Interviewer: What is the target, and where is its site?

Designer: It is a glyoxalase from Actinomycetes, possibly just one domain of it. The site spans several strands and nearby loops. All structures and outcomes here are computed, so any claim about binding is a prediction rather than a measurement.

Interviewer: The target sequence is: MFKTVLTVVEDLAAAKAAWSAILGDPSTDSPYYVGWTDGDHEVGLTPVQDPADKGSVAYWHTSDIDAAMSGVVDAGGSRVKEPQDVGGGRLVAVVADPEGNRIGLIQDPA

The starting antibody Fv is: VH: EVQLQQSGAELVRPGASVKLSCTASGFTFTSHWTHWVKQRPEQGLEWIGRIDPSDGSTRYAPKFQDKATITADTSSNTAYLQLSSLTSEDTAVYYCTRAAGFNLGILDYWGQGTTLTVSS VL: DIQMTQTTSSLSASLGDRVTISCRASQDIKILLNWYQQKPDGTVKLLIYYTSELQSGVPSRFSGSGSGTDYSLTISNLEQEDIATYFCQQGKGADLTFGGGTKVEIK

Co-folded model of the target and the binder:
């Protein structure tokens, strides 16, 4: 199900200031990630490393990240970022629908 | 203020079972995994396992697979650690702790610990 | 599973000393390494995450460094309140593991 919105930005300090005006002080504040918890969800900012990653992506849980990615491709979408280990056994990936709208995927370890 | 409030000390006999509790406040319980950690007297920290309160899924360190059962009650924001077939090796302080939101390997807030004494 | 080793189980230092605590992982943990402080009363707090990032409220005299399999925690100017046991913990795997701890005492 829906988990978080991650926004990849060129200027982390400027984005942090803008989001803090809405959300207040972040609960996580580092050079690599700034995060707020809002109810059952999280809003995160991270600095851009690959310009293709810039922008906001909503992340959804899946029990099988490869199957979910393949299903999107079969429906006419594409693979944008392959699964990457982000800590604690969590995998994250990004696909796109046929119009290029990004869909983030999270697979947590069993 | 993020808090994890643990149940009080327990004195139990070998062979019994015990259920320890950890009540969350100041954050959304279902958005953070709850972990349990064991510390025997004068020893280090051992990871027991964790639960995702949003769906009840669990994972255990192999050593604790047949010893521990972790559950959660989202209506009371409480995680539980049940320990079975108690022996003197289970005498320890047990901590609950939560994972940071997006990174599941960071344990950012800890309960005060619950002392379990197994005495024959 | 990933084993974490703190070779030094205890050390003694004077107030004001620079203290360094080492931690080694059995495999590359890609900077996914955290440090915890356990006070004598049993209170446990996160000090450092991602090898070098200070948790909110942690004094700047604490710092961390390392990569691959070798990591360290440094207290630049030891204070009375820093008397505690320090644990490293790898956060890369689905199964978390801790080092054996290093107890810091006043000489």
């Amino acid at each position: 199900m829906f988990k978080t919105v991650l926004t990849v930005v060129e200027d982390l300090a400027a984005a942090k200031a803008a989001w803090s005006a809405i959300l207040g002080d972040p609960s996580t504040d580092s050079p690599y990630y700034v995060g707020w918890t809002d109810g059952d969800h999280e809003v995160g900012l991270t600095p851009v490393q690959d310009p293709a990653d810039k922008g906001s992506v909503a992340y959804w849980h899946t029990s099988d990240i490869d199957a979910a990615m393949s299903g999107v491709v079969d429906a006419g979408g594409s693979r944008v970022k392959e699964p990457q280990d982000v800590g604690g056994g969590r995998l994250v990936a990004v696909v796109a629908d046929p119009e290029g709208n990004r869909i983030g995927l999270i697979q947590d370890p069993a | 203020e993020v808090q994890l409030q643990q149940s009080g000390a327990e004195l139990v006999r070998p062979g019994a079972s015990v259920k320890l509790s950890c009540t969350a406040s100041g954050f959304t319980f279902t958005s953070h995994w709850t972990h349990w950690v064991k510390q025997r007297p004068e020893q280090g920290l051992e990871w027991i396992g964790r639960i995702d309160p949003s769906d009840g899924s669990t994972r255990y360190a192999p050593k604790f697979q047949d010893k521990a059962t972790i559950t959660a009650d989202t209506s009371s924001n409480t995680a539980y650690l049940q320990l079975s077939s108690l022996t003197s090796e289970d005498t320890a302080v047990y901590y609950c702790t939560r994972a940071a939101g997006f990174n599941l390997g960071i344990l950012d807030y800890w309960g005060q610990g619950t002392t379990l004494t197994v005495s024959s | 599973d990933i084993q974490m080793t703190q070779t030094t189980s205890s050390l003694s230092a004077s107030l004001g000393d620079r203290v360094t605590i080492s931690c080694r992982a059995s495999q590359d943990i890609k900077i996914l390494l955290n440090w915890y402080q356990q006070k004598p009363d049993g209170t446990v707090k996160l000090l450092i995450y991602y090898t070098s990032e200070l948790q909110s409220g942690v004094p700047s005299r604490f710092s961390g460094s390392g990569s691959g399999t070798d990591y360290s925690l440094t207290i630049s100017n030891l204070e009375q309140e820093d008397i505690a046991t320090y644990f490293c913990q790898q956060g890369k795997g689905a199964d978390l593991t801790f080092g054996g701890g290093t107890k810091v005492e006043i000489k």

Numbering is sequential along each chain. H: and L: mark the heavy and light chains, and target residues have no prefix. How does this design sit?

Designer: H:W33 rests against D108 and P109, while H:R50 and H:R59 hydrogen-bond to the backbone of P109 and A110. H:F102 and H:L104 meet R90, and the third light-chain loop holds the backbone of G88 and G89.

Interviewer: The first mutant combines H:G101N, L:K92H and L:G93D. What happens?

Designer: H:G101 grazes E42 and R90, and L:G93 grazes G88 and G89. L:K92 bonds to the backbone of both glycines and forms a salt bridge with D85. The modelled interface holds about level, so the start remains the running best. Histidine keeps only the G89 bond, the other new residues make faint contact, and H:T28 gains a hydrogen bond to T37. Gains and losses may cancel.

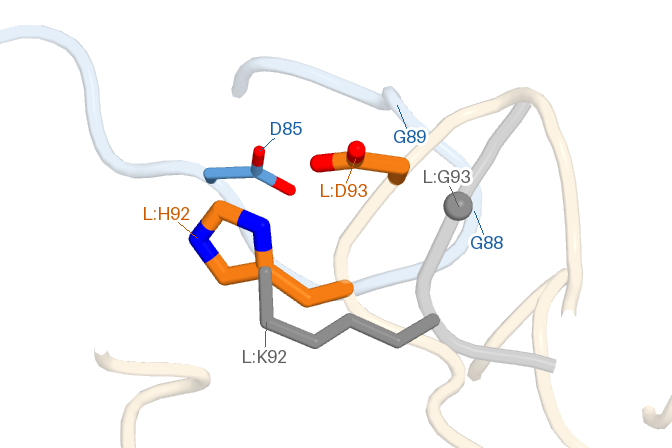
L:K92H and L:G93D beside D85, G88 and G89, with old side chains gray, new ones orange and target residues blue. Only one of the repeated predictions is pictured each time, with dashes for its possible hydrogen bonds; the text goes by what most predictions agree on, which may be fewer bonds.

Interviewer: What about L:Y49V?

Designer: This framework tyrosine only brushes S30. The modelled interface improves greatly, making this the running best. Valine has no steady target contact at this stage, but H:T28 and H:S31 engage T37, and H:R98 bonds to the backbone of S27. Removing the bulky ring may let the antibody settle differently.

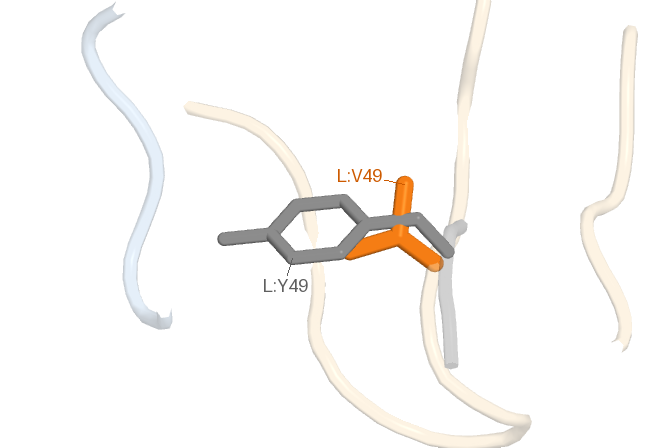
L:Y49V, with the old binder laid onto the new pose and no target residue close enough to draw.

Interviewer: And adding H:S31G, H:A100N and L:G93S?

Designer: H:S31 lies against T37 and bonds to the G39 backbone, H:A100 skims T28, and L:G93 skims G88 and G89. Together they improve the modelled interface, and all are carried forward. The new residues touch only lightly. Elsewhere, H:G101 bonds to R90, L:Q55 to Y32 and H:T28 to the T37 backbone, while H:W33 leaves D108 and H:R50 loses its P109 bond. That suggests a shift in pose, though this mutant cannot tell us which mutation drives it.

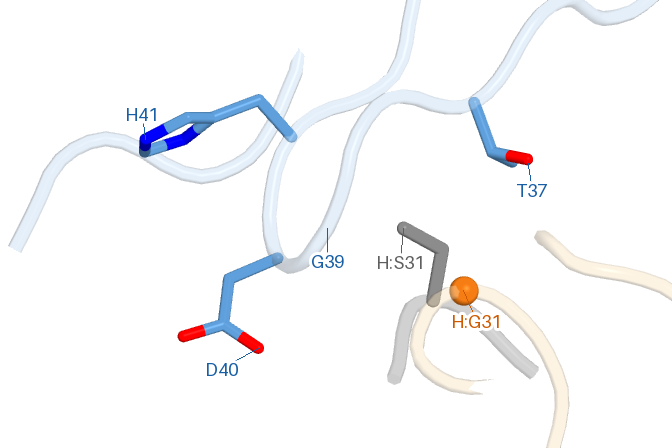
H:S31G with T37, G39, D40 and H41.

Interviewer: How does L:A94F fare?

Designer: The alanine, in the third light-chain loop, sits against P109. With phenylalanine the modelled interface deteriorates sharply. The ring still meets P109, but the bonds from H:R59 to A110 and L:Q55 to Y32 disappear. Extra bulk probably pushes the partners out of register.

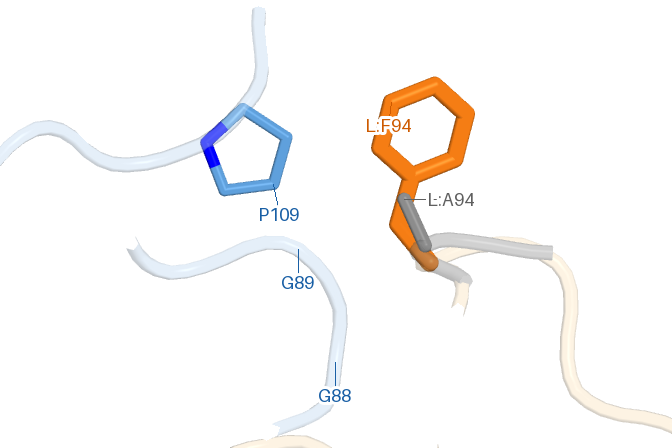
L:A94F with G88, G89 and P109.

Interviewer: What does L:G91L do in the same loop?

Designer: The glycine makes a backbone hydrogen bond with G88. The modelled interface deteriorates. Leucine keeps that bond and adds contact with G87, and H:N100 and L:Y50 gain contacts too. However, H:W33 loses P109, H:G101 loses its R90 bond and H:F102 loses V86. Making room for leucine seems to cost more than it brings.

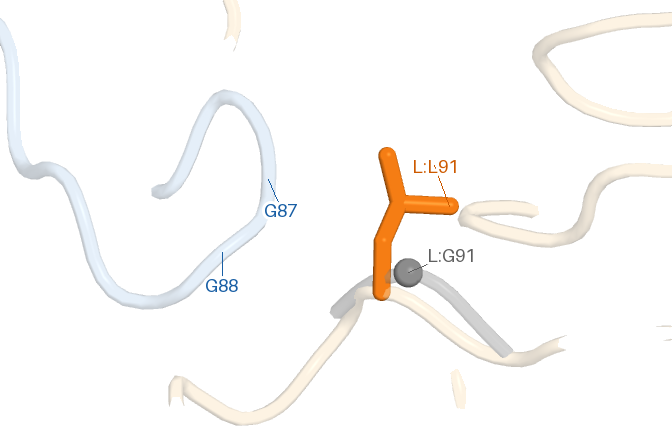
L:G91L with G87 and G88.

Interviewer: And L:K92L, next door?

Designer: The lysine has its D85 salt bridge and backbone bonds to G88 and G89. Here the modelled interface improves, giving a new running best. Leucine keeps those bonds and lies against D85, while L:K30 takes over the salt bridge. H:N103 gains contact with V86, although H:T28 loses its T37 bond. The likely benefit is snugger packing with the charge still paired.

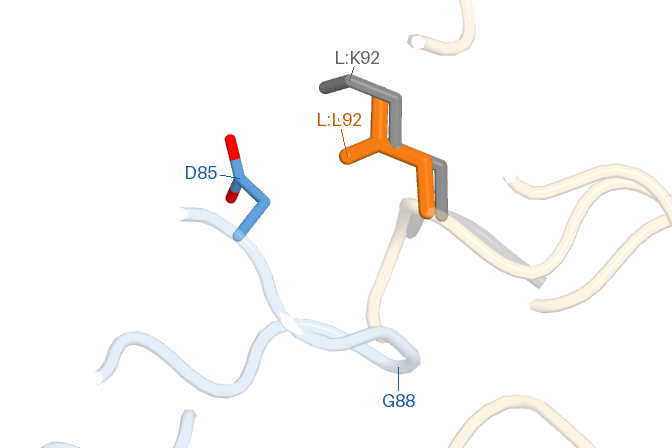
L:K92L with D85 and G88.

Interviewer: What comes of H:R59K?

Designer: This arginine, in the second heavy-chain loop, bonds to the backbone of A110. The swap makes the modelled interface deteriorate. Lysine hardly reaches A110. The charge is the same, so arginine's length and broad hydrogen-bonding tip are probably what count.

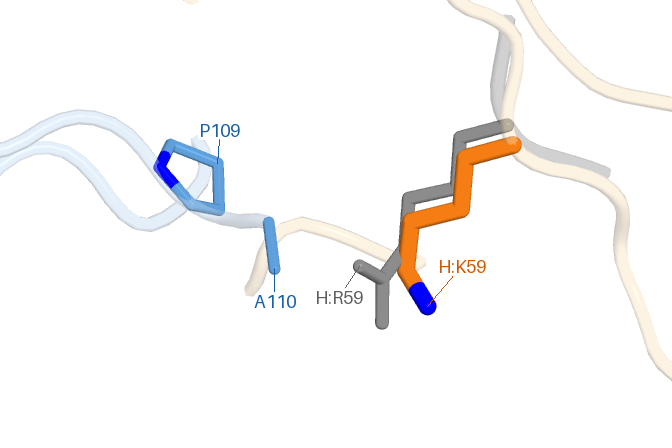
H:R59K with P109 and A110.

Interviewer: And the opposite exchange, L:K30R?

Designer: That lysine, in the first light-chain loop, supplies the D85 salt bridge. The modelled interface deteriorates. Arginine bonds to the D85 backbone instead, H:N103 and L:L32 lose their packing with V86, and L:Q55 loses its Y32 bond. The larger tip apparently fits this corner less well.

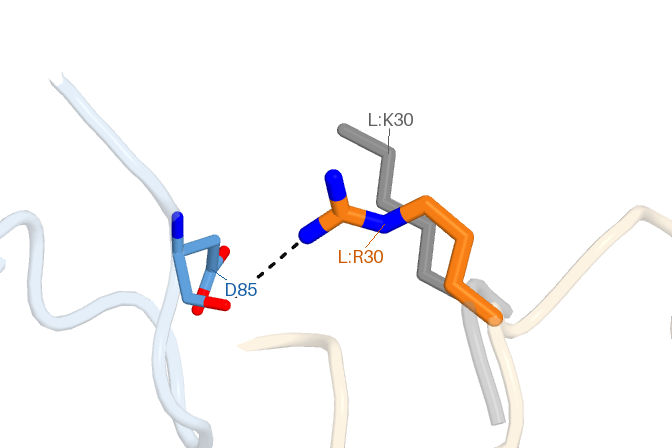
L:K30R with D85.

Interviewer: What if H:N103P, H:G105M and L:L92F come together?

Designer: H:N103 touches V86 and bonds to its backbone, H:G105 skims G87 and G88, and L:L92 contacts D85, G88 and G89. The modelled interface deteriorates severely. No reliable pose emerges, so there are no new contacts to read. Proline cannot donate a hydrogen bond and the others add bulk, but no single cause can be isolated.

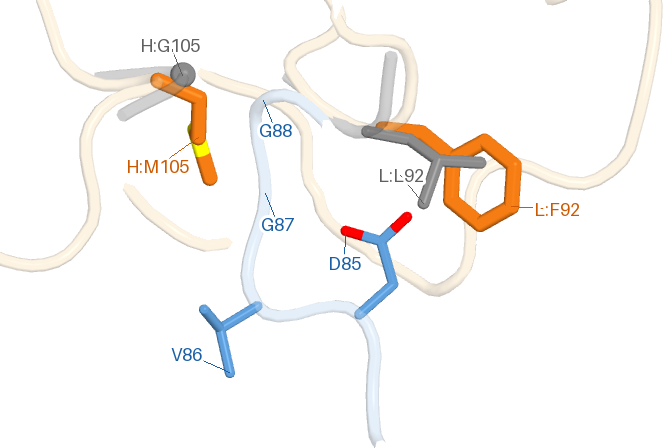
L:L92F and H:G105M with D85, V86, G87 and G88.

Interviewer: How about H:G31D, H:W33I and H:R50K?

Designer: H:G31 grazes T37, H:W33 rests against P109, and H:R50 lightly touches P109 and A110. There is a large deterioration in the modelled interface. Aspartate bonds to T37 but sits near the negative D40, isoleucine makes no lasting contact, and lysine only brushes G88 and P109. H:H32 also loses its bond to S27. Repulsion and lost packing could both contribute.

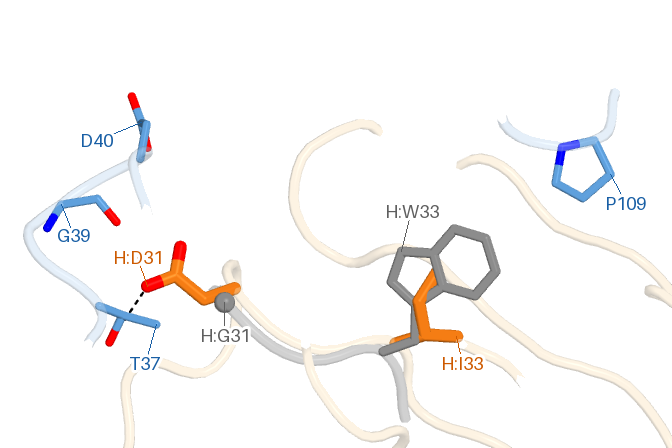
H:G31D and H:W33I with T37, G39, D40 and P109.

Interviewer: And H:G31S alone, restoring the original residue?

Designer: The glycine has only that faint T37 contact. The modelled interface deteriorates markedly. Serine regains its hold on T37 and G39, and H:T28 and H:F102 add contacts. Yet the bond from H:H32 to S27 goes, as does the packing of H:N103 and L:L32 against V86. In this background, glycine seems to permit a better overall seating.

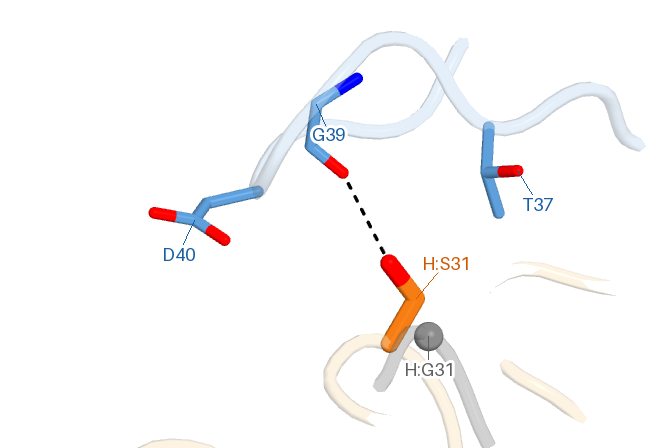
H:G31S with T37, G39 and D40.

Interviewer: What happens with H:F102H?

Designer: This phenylalanine, in the third heavy-chain loop, nestles among T4, L6, Y33 and V86, with a backbone bond to R90. The modelled interface deteriorates drastically, and the prediction finds no dependable pose. A smaller, more polar ring presumably suits that largely hydrophobic pocket poorly.

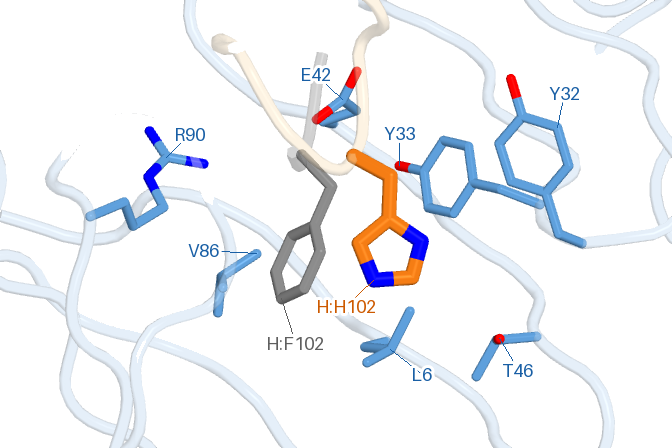
H:F102H laid onto the earlier design's pose, with L6, Y32, Y33, E42, T46, V86 and R90.

Interviewer: And H:G31R?

Designer: Again the starting point is a glycine just brushing T37. The modelled interface deteriorates steeply. Arginine forms a salt bridge with E42, bonds to the backbone of K3 and D40, and lies along T37, D40 and H41. But it approaches the positive K3, and the S27 bond and V86 packing lost with serine vanish here too. Gripping this edge may pull the antibody away from more valuable contacts.

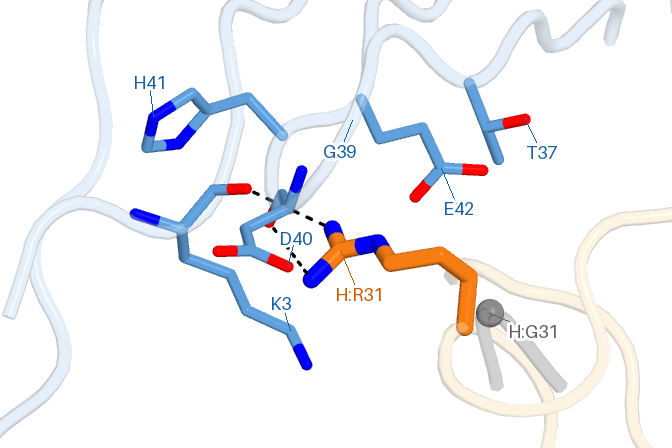
H:G31R with K3, T37, G39, D40, H41 and E42.

Interviewer: What about H:G101L, H:F102L and L:S56K?

Designer: H:G101 and H:F102 use their backbones to bond to R90, H:F102 fills its pocket, and L:S56 bonds to the D29 backbone. The modelled interface deteriorates heavily. H:L101 keeps its bond and reaches Y33, T37 and E42, but H:L102 retains only Y33. L:K56 pairs with D29 while nearing the positive K16. Contacts with D85, V86 and G87 are lost elsewhere. An underfilled pocket is plausible, though the effects cannot be separated.

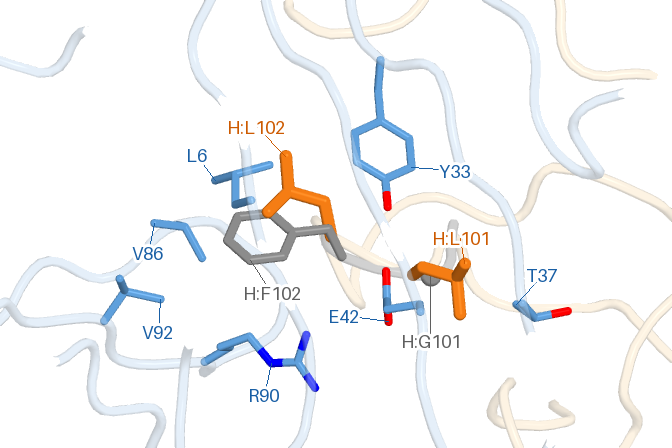
H:F102L and H:G101L with L6, Y33, T37, E42, V86, R90 and V92.

Interviewer: How does L:Q55L compare?

Designer: The glutamine, in the second light-chain loop, hydrogen-bonds to Y32. The modelled interface is essentially unchanged, and the running best keeps glutamine. Leucine leans against Y32, while H:N103 loses its V86 packing. Tyrosine offers both a hydroxyl and a ring, which may be why either partner serves.

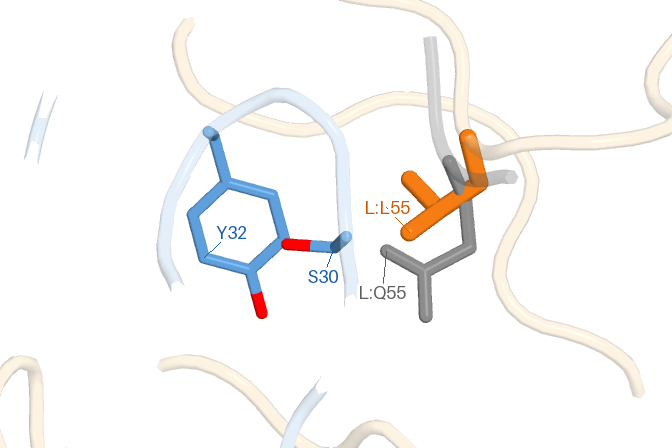
L:Q55L with S30 and Y32.

Interviewer: And L:A94V?

Designer: The alanine still sits against P109. Valine makes the modelled interface deteriorate substantially. It keeps that contact, but H:R59 loses its A110 bond, as it does with phenylalanine. H:H32 also loses S27, and H:N103 its V86 packing. Even modest extra bulk appears to be too much.

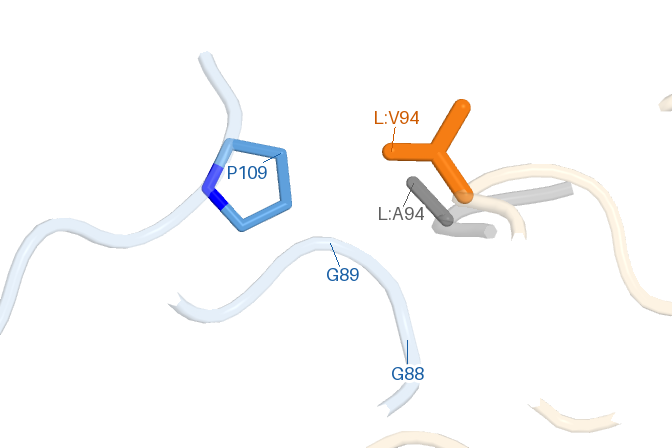
L:A94V with G88, G89 and P109.

Interviewer: What does L:L92T do?

Designer: The leucine lies against D85 and bonds through its backbone to G88 and G89. The modelled interface deteriorates by a wide margin. Threonine keeps only the G89 bond. H:T28 gains a bond to T37, but the L:K30 salt bridge and the V86 packing of H:N103 and L:L32 disappear. A short, polar side chain probably cannot support this corner as leucine does.

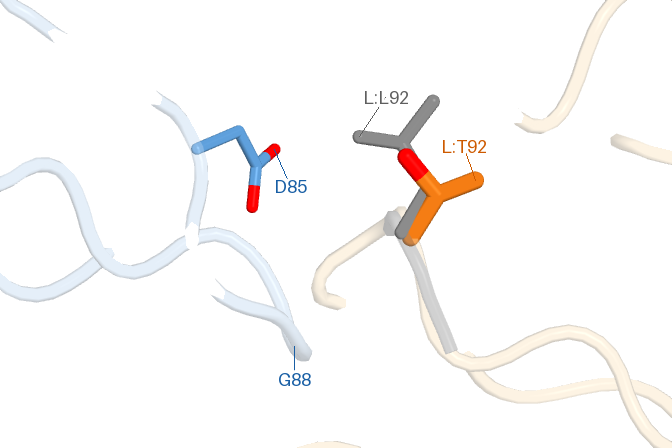
L:L92T with D85 and G88.

Interviewer: Which design is best overall?

Designer: The one carrying H:S31G, H:A100N, L:Y49V, L:K92L and L:G93S. Its modelled interface improves greatly on the start, and the pose is predicted with confidence.

Its sequence is: VH: EVQLQQSGAELVRPGASVKLSCTASGFTFTGHWTHWVKQRPEQGLEWIGRIDPSDGSTRYAPKFQDKATITADTSSNTAYLQLSSLTSEDTAVYYCTRANGFNLGILDYWGQGTTLTVSS VL: DIQMTQTTSSLSASLGDRVTISCRASQDIKILLNWYQQKPDGTVKLLIVYTSELQSGVPSRFSGSGSGTDYSLTISNLEQEDIATYFCQQGLSADLTFGGGTKVEIK

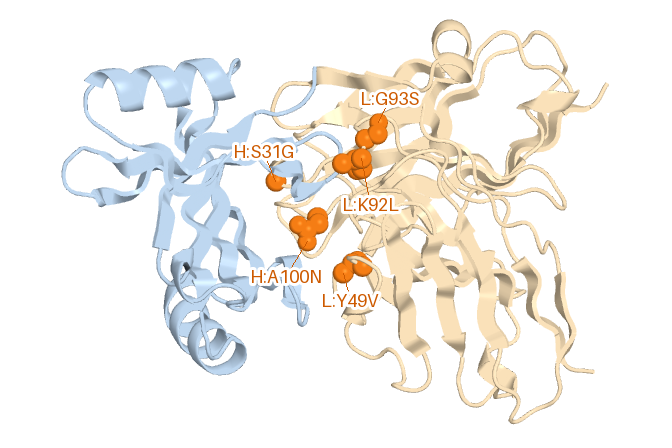
The whole final complex, with the target pale blue, the binder pale orange and side chains that differ from the start as orange spheres.

Interviewer: So what does this target want from a binder?

Designer: The predictions favor a close fit along D85 to R90, built on backbone hydrogen bonds from H:G101 through H:L104 and from L:G91 and L:L92. They favor an aromatic, nonpolar H:F102 in the pocket by L6 and Y33, with L:L92 against D85 and L:K30 pairing its charge.

On one flank, H:W33 and a small L:A94 meet P109, while H:R59 reaches A110. On the other, H:H32 and H:R98 hold S27, and Y32 is surrounded by H:I106, L:Y50, a compact L:V49 and either glutamine or leucine at L:55.

They disfavor side chains in place of H:G31 or L:G91, extra bulk at L:94, polar replacements for H:F102 or the leucine at L:92, and lysine–arginine swaps at H:59 or L:30. Above all, they disfavor local gains that loosen the established contacts with S27, V86 or A110.